Mutating a minibinder against a hemerythrin-like domain-containing protein

The target is a hemerythrin-like domain-containing protein from Bacteroidota.

Target sequence: MTNLRNKTIAEIVSDDISTASVFKKYQLDFCCGGGKTVENACKKANINVNDVINDLLNNKSNKEAPNLNFKDWSAEFLADYIVYVHHTYVKQNLGVINEFAEKVANVHGQHEPKTVEIAEIFSLISNELTAHMRKEEFILFPAIKAKEANHNFEMDEKTMSLIEDEHEEVGTLIKKIQELSSNFTPPEWACNTFKALYFKLEEFTNDLYQHIHLENNILFPKVKNL

Starting binder sequence: MTDEQRNKSVNDLMHLGFEIIDYEEGFTVNLSKVIKKAAKAETLEEKEIETLKSLSEQIDDKQKQAIQVAENYRQLFLAS

Modelled complex:
Amino acid sequence: MTNLRNKTIAEIVSDDISTASVFKKYQLDFCCGGGKTVENACKKANINVNDVINDLLNNKSNKEAPNLNFKDWSAEFLADYIVYVHHTYVKQNLGVINEFAEKVANVHGQHEPKTVEIAEIFSLISNELTAHMRKEEFILFPAIKAKEANHNFEMDEKTMSLIEDEHEEVGTLIKKIQELSSNFTPPEWACNTFKALYFKLEEFTNDLYQHIHLENNILFPKVKNL
Amino acid sequence: MTDEQRNKSVNDLMHLGFEIIDYEEGFTVNLSKVIKKAAKAETLEEKEIETLKSLSEQIDDKQKQAIQVAENYRQLFLAS
């Protein structure tokens, strides 16, 4: 056994993104909380670490798609990837998710108050994430690219801490939606819009976790070592 | 200009930019260009400062501070 239990979750997902699905199965945080070792995260969550290790080892059979080696990318290329893939995904999906969430809350809110809470929380996520992505696209990422180009610029800790704190805030909000939706499981009586909402919320959550993981665990450490 | 002076200017502009990120988009876009040039240790052109001034929406203290920081950076660069 290659000491997987002593590696941090962030290291494992950074080496092989397909392992994110294993950590998601056990609800282990690989984006904001990825600094914990597998052993410590399992202990805190009261999860048998051997079950997670076995699933990680079995997961290598799922490597049919090319593994994107994000750690080998320049900070500039990774920042551009995040914008063109993850920020674009968010911008394309916020409107339809808000619309579905509002419709579900309006139709089912009296009988299922959680749908109203989900709509309210997603509206908060939408506002926070929109401002957050603008900070990154207009201010942070241009500065990162300048620093990587061998310009003698030192970004202060306040800047990085603010962005990391915003990741934590959005992560907390999305975890609340995951709880309220019973892990995106629509009730048996759910209409098609309700089912579509929960499908989109899960898709959005998965994208957001990967998005934050790339920033927190790959891009920002890369910038700190420049 | 010293590296310390440049770092302070760029970090001040970034923090002010964060505070006003939801303001008028034209101002934010042009502030981003200014931050990028300053982080690369490039000089700022007079027209870049005038563009920020023309794009400020109101007599807003944060936009005024950003314009002043950018102008001070430009003068320090020209003086070195």

All structures and binding effects described here are computed predictions, not measurements.

The first trial is E25D, which the model suggests leaves affinity about where it was. Glu25, on the binder's first helix, only grazes the target's Arg134 and Phe138, whereas the shorter aspartate forms a salt bridge with Arg134. An exposed ion pair may recover little more than the cost of displacing water. The starting design remains the parent sequence, on which new mutations are made.

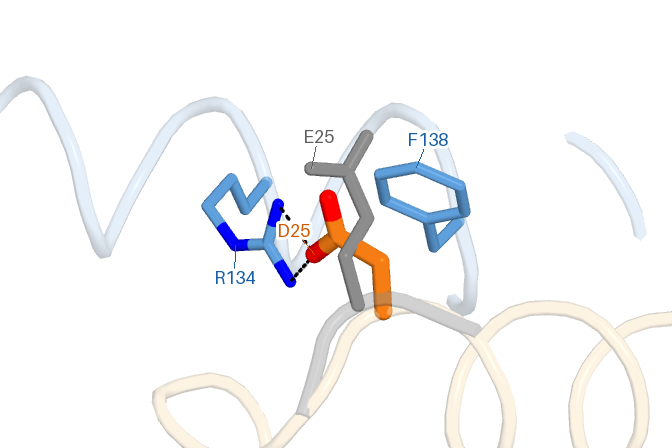
E25D beside target Arg134 and Phe138, with the old side chain gray, the new one orange and target residues blue. These views use one predicted model apiece and draw its polar contacts as dashes; the discussion ignores those that don't recur across predictions.

The K40F/L55N variant's predicted affinity sinks far below that of the parent sequence. Binder Lys40 rests against target Ala146, while Leu55, on the binder's second helix, makes no lasting target contact. The variant cannot be placed reliably. Asparagine could disturb packing between the binder's helices, but this trial cannot separate the two mutations.

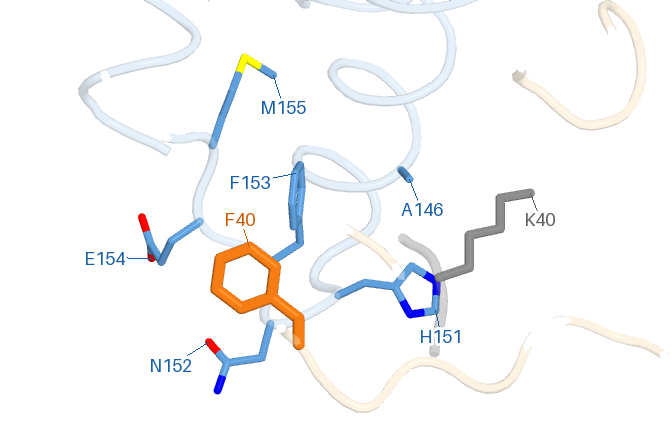
K40F overlaid on the earlier pose, near target Ala146 and Phe153.

With K40V, the binder is predicted to hold the target far less firmly. A short, branched side chain replaces the lysine that reached target Ala146, and no dependable binding mode remains. Valine's shorter reach, lack of charge or poor fit in helices could each matter.

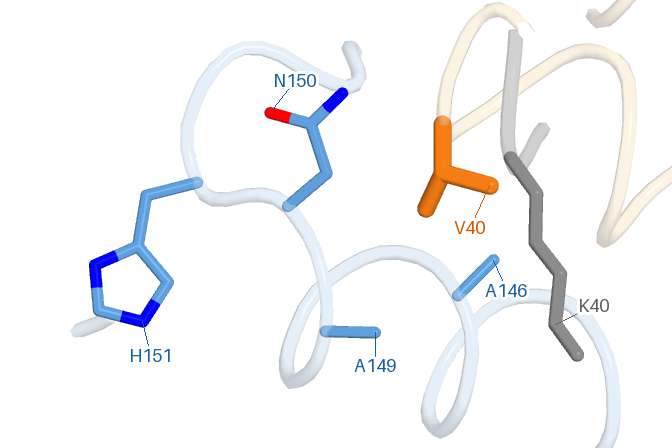
K40V with target Ala146, Ala149, Asn150 and His151.

The model suggests that M14W/I21Q leaves affinity much lower than before. Binder Met14 lies among the target's Ile139, Leu140, Ala143, Phe153 and Met155. Binder Ile21 touches target Arg134, Lys135 and Phe138, and its backbone hydrogen-bonds to Arg134. The variant has no convincing pose, perhaps because tryptophan crowds the first site or glutamine is too polar for the second.

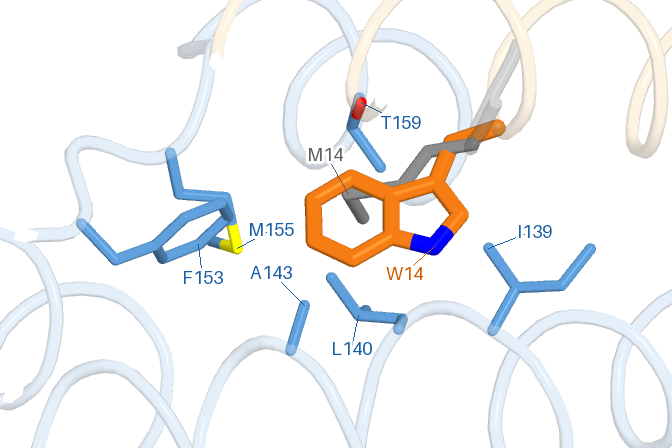
M14W among target Ile139, Leu140, Ala143, Phe153 and Met155.

For S32T/A39D, computed affinity falls far below that of the parent sequence. Binder Ser32 touches target Phe138 and hydrogen-bonds to its backbone, and binder Ala39 sits against target Phe153. The new contacts are uncertain, but either a branch beside the hydrogen bond or a charge against the aromatic ring could be costly.

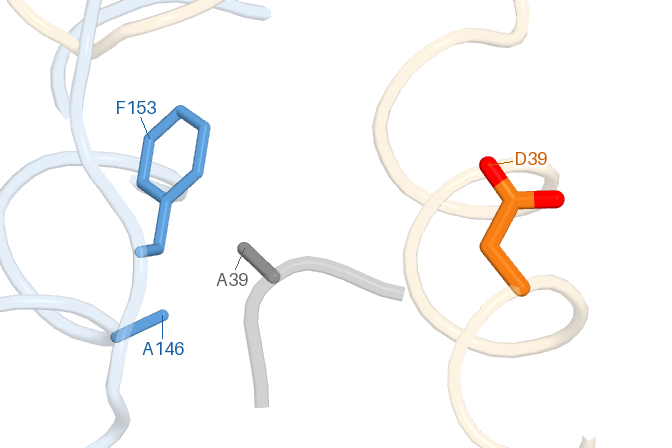
A39D superimposed on the earlier pose, with target Ala146 and Phe153.

With D3L, the binder is expected to grip the target much more weakly. Binder Asp3 only brushes target Asn152, so the contacts do not explain why the pose becomes unreliable. Aspartate often stabilizes the beginning of a helix, which may be its role here.

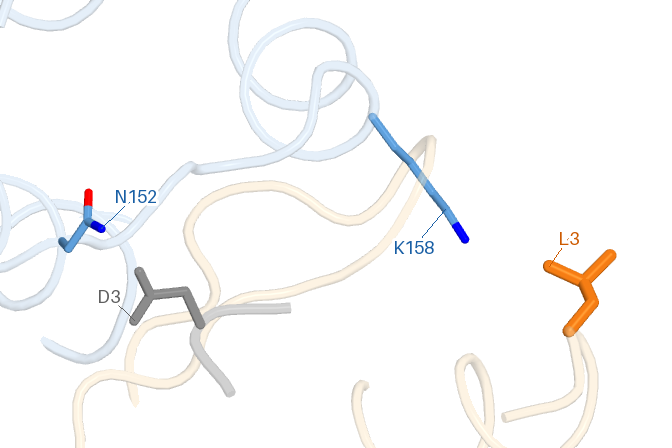
D3L laid onto the earlier pose, near target Asn152 and Lys158.

The prediction for D22P/E25D is a large loss of affinity. Binder Asp22 only skims target Ala131 and Arg134, binder Glu25 is similarly peripheral, and the variant finds no clear placement. Since E25D alone was neutral, suspicion falls on the proline, which removes a backbone hydrogen bond and may kink the binding helix.

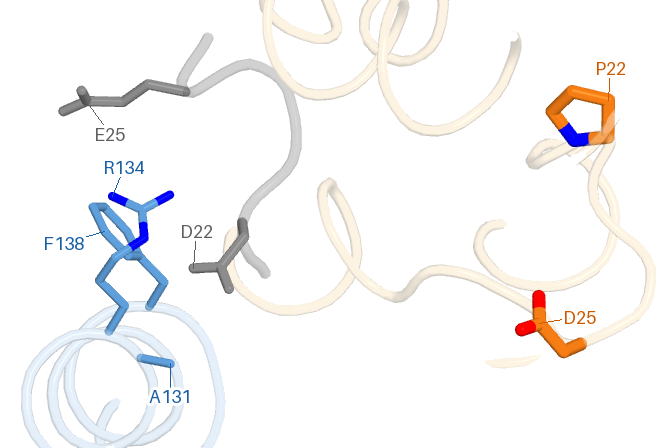
D22P/E25D overlaid on the earlier pose, with target Ala131, Arg134 and Phe138.

The K40I variant's modelled affinity drops far beneath that of the parent sequence. Isoleucine offers more nonpolar surface than valine for meeting target Ala146, yet again no trustworthy complex emerges. Hydrophobic bulk apparently does not substitute for lysine.

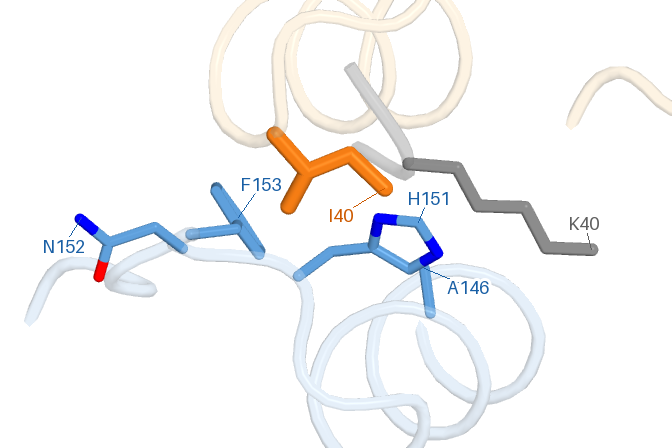
K40I placed on the earlier pose, beside target Ala146 and Phe153.

With N7W/N11F, the predicted hold on the target is far looser. Both binder asparagines lie against target Phe153 and hydrogen-bond to the target backbone, Asn7 at Glu154 and Asn11 at Glu154 and Asp156. The variant's pose is unresolved. Large aromatic rings cannot reproduce those amide interactions and may crowd this target loop.

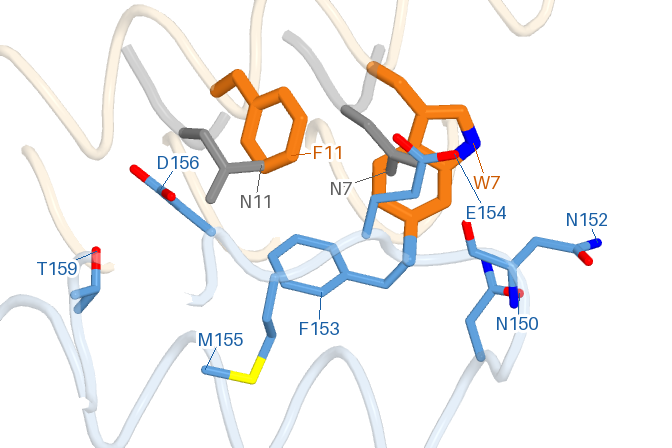
N7W/N11F alongside target Phe153, Glu154, Met155 and Asp156.

The model suggests that M14T/T28M lowers affinity sharply. Binder Met14 reaches into the hydrophobic patch around target Ile139, and binder Thr28 leans on target Phe138. No reliable pose survives. Threonine may be too short for the patch, although the new methionine could also contribute.

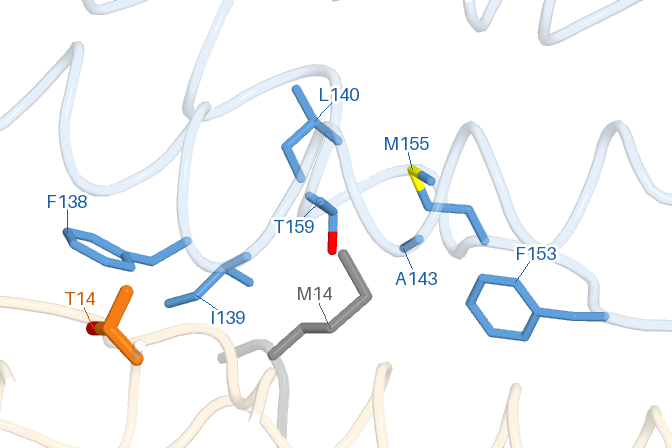
M14T superimposed on the earlier pose, among target Ile139, Ala143, Phe153 and Met155.

The F18K variant's predicted affinity stays roughly level with that of the parent sequence. Binder Phe18 contacts target Lys135, Ile139, Thr159, Leu162 and Ile163, of which lysine keeps only Lys135 and Leu162. The pose shifts, bringing binder Ile21 onto target Ala131 and binder Asp22 into a salt bridge with Lys135. Meanwhile the binder's Arg6, Met14 and Thr28 lose their respective contacts with target Asn152, Leu140 and Phe138. Gains and losses plausibly cancel, and the mutation is not kept.

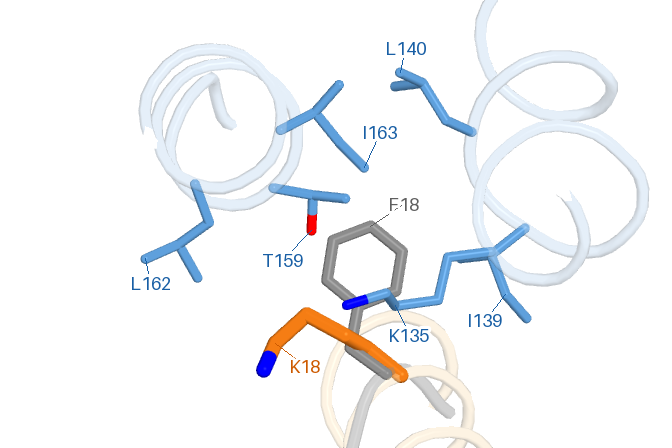
F18K with target Lys135, Ile139, Thr159, Leu162 and Ile163.

With K40Y, the binder holds the target far less firmly in the model. The lysine's contact with target Ala146 gives way to an undefined pose. Every replacement tried here is uncharged and either branched or aromatic, so lysine's charge or flexibility may matter more than its modest contact implies.

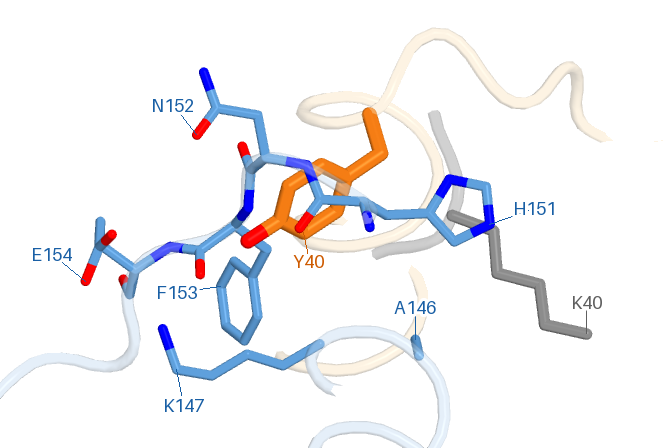
K40Y laid onto the earlier pose, near target Ala146, Lys147 and Phe153.

The calculation indicates that I35F leaves affinity far lower. Binder Ile35 meets target Ile139 in an aliphatic contact, and the phenylalanine variant has no credible placement. Both side chains are hydrophobic, so size or shape is the likelier problem.

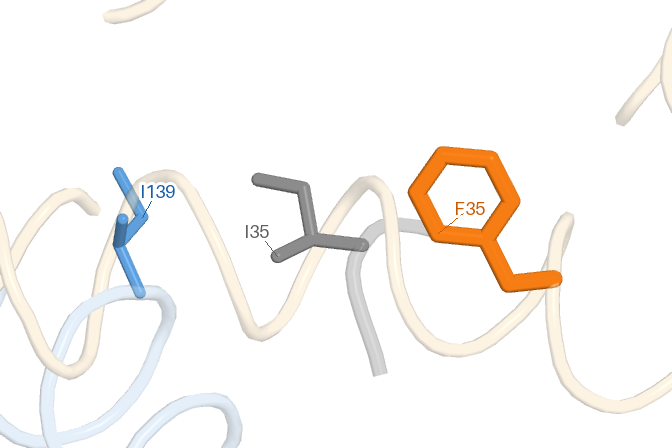
I35F overlaid on the earlier pose, next to target Ile139.

For M14Q, expected affinity sinks far below that of the parent sequence. Glutamine is about as long as methionine but would bring an amide among target Ile139, Leu140 and Phe153, and the complex becomes uncertain. This single mutation argues that binder position 14 needs nonpolar character as well as reach.

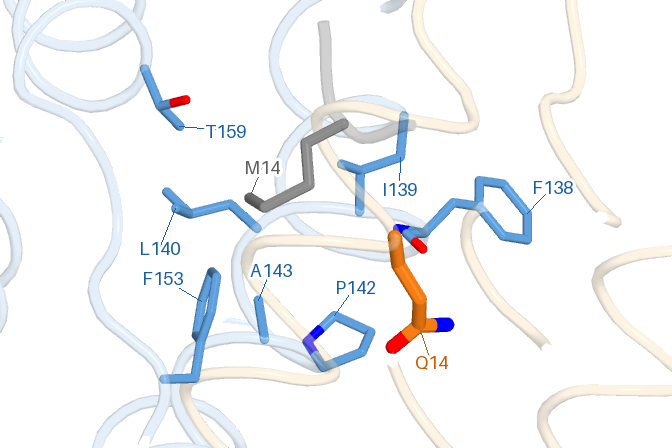
M14Q placed on the earlier pose, among target Ile139, Leu140, Ala143 and Phe153.

With T28V, the computed grip is much weaker. Binder Thr28 touches target Phe138, and swapping its hydroxyl for a methyl might seem suited to that ring, yet no clear pose results. The contacts do not explain this. Such sensitivity may mean that the starting binding mode is marginal.

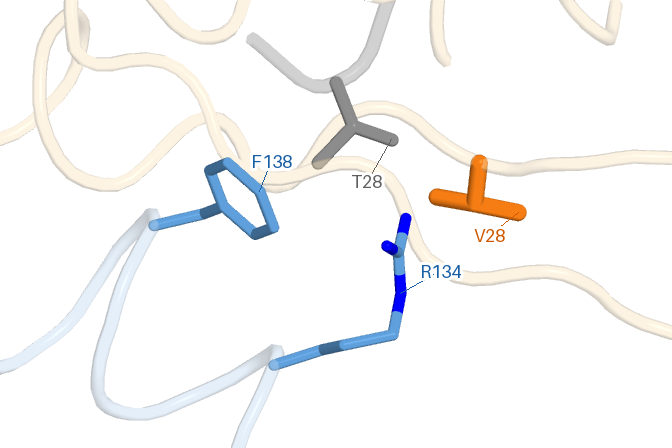
T28V superimposed on the earlier pose, with target Arg134 and Phe138.

The model suggests that N11R/A41H leaves affinity far higher than before. Binder Arg11 gives up the asparagine's hydrogen bonds to the target backbone and simply lies against target Asp156. Their charges are complementary, although no salt bridge is seen. Binder position 41, in a loop, has no persistent target contact before or after.

The pose also shifts. Binder Met14 gains target Thr159, and binder Ile21 gains target Ala131 and Ile139, while the binder's Thr28 and Val29 leave target Phe138 and its Arg6 loses the hydrogen bond to target Asn152. The benefit may come from this reseating of the helix, but neither mutation can be credited alone. Both are carried into the new parent sequence.

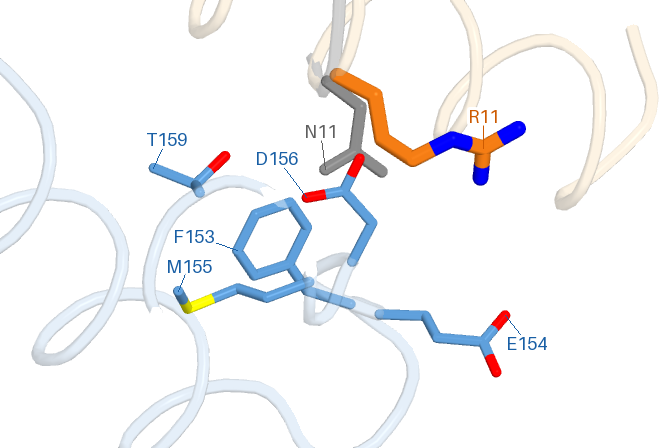
N11R beside target Phe153, Glu154, Met155, Asp156 and Thr159.

The E25Q variant's predicted affinity rises above that of this parent sequence. In the shifted pose, binder Glu25 lies against target Thr130 and Ala131, and glutamine keeps both contacts. Neither partner offers a positive charge, so a neutral amide is probably cheaper to shield from water than a carboxylate. E25Q joins the parent sequence.

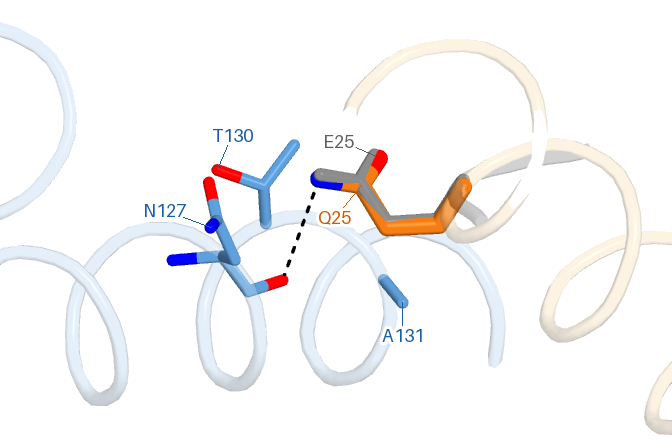
E25Q with target Asn127, Thr130 and Ala131.

With R11M, the binder is predicted to hold the target about as firmly as before. Methionine keeps the contact with target Asp156 and adds Phe153 and Met155. However, binder Met14 loses target Thr159, and binder His15 loses its hydrogen bond to Asp156. The trade appears even, suggesting that a positive charge is not essential here. Arg11 is retained.

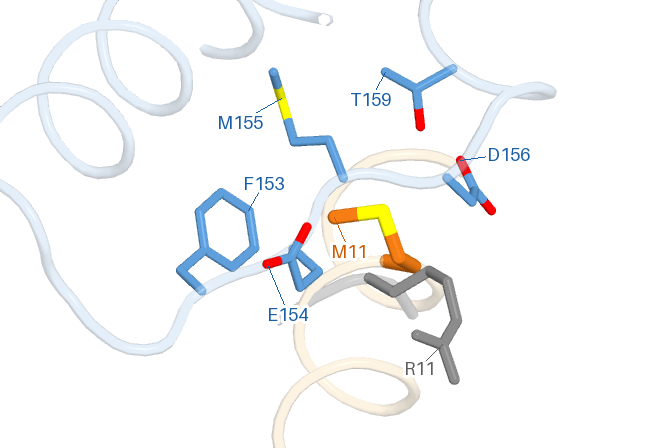
R11M beside target Phe153, Met155, Asp156 and Thr159.

The best design overall is N11R/E25Q/A41H, with a confidently modelled interface and predicted binding far better than at the start.

Final binder sequence: MTDEQRNKSVRDLMHLGFEIIDYEQGFTVNLSKVIKKAAKHETLEEKEIETLKSLSEQIDDKQKQAIQVAENYRQLFLAS

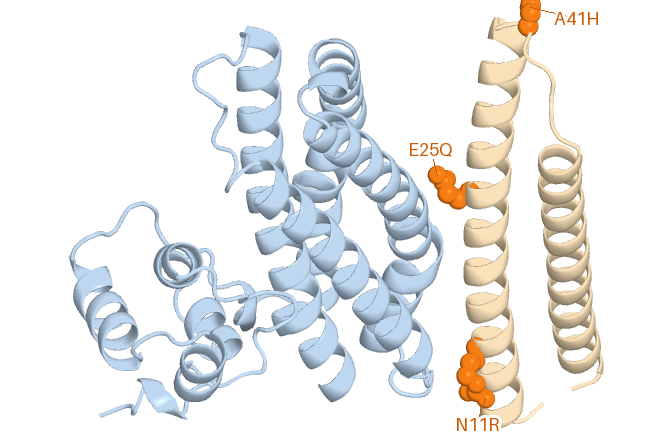
The whole final complex, with the target pale blue, the binder pale orange and side chains that differ from the start as orange spheres.

The predictions favor a binder whose first helix presents a hydrophobic stripe of Met14, Phe18 and Ile21 to the target surface around Ile139. Binder position 14 appears to need a flexible, nonpolar side chain, whereas position 18 tolerates lysine in the starting design. Along the target loop, binder Asn7 meets Glu154, binder Val10 covers Phe153, and binder His15 hydrogen-bonds to Asp156. Beside them, a long side chain, arginine or methionine, suits position 11. Farther along, the binder's Asp22 and Glu24 pair with the target's Lys135 and Arg134, although Asp22 also sits near the like charge of target Glu166. Neutral glutamine is preferred to glutamate at binder position 25.

Judging from the starting pose, the predictions disfavor a polar residue at binder position 14, proline within the binding helix, aromatic rings at 7 and 11 together, and phenylalanine at 35. They also disfavor hydrophobic replacements for the binder's Asp3, Thr28 and Lys40, however minor those residues' contacts look.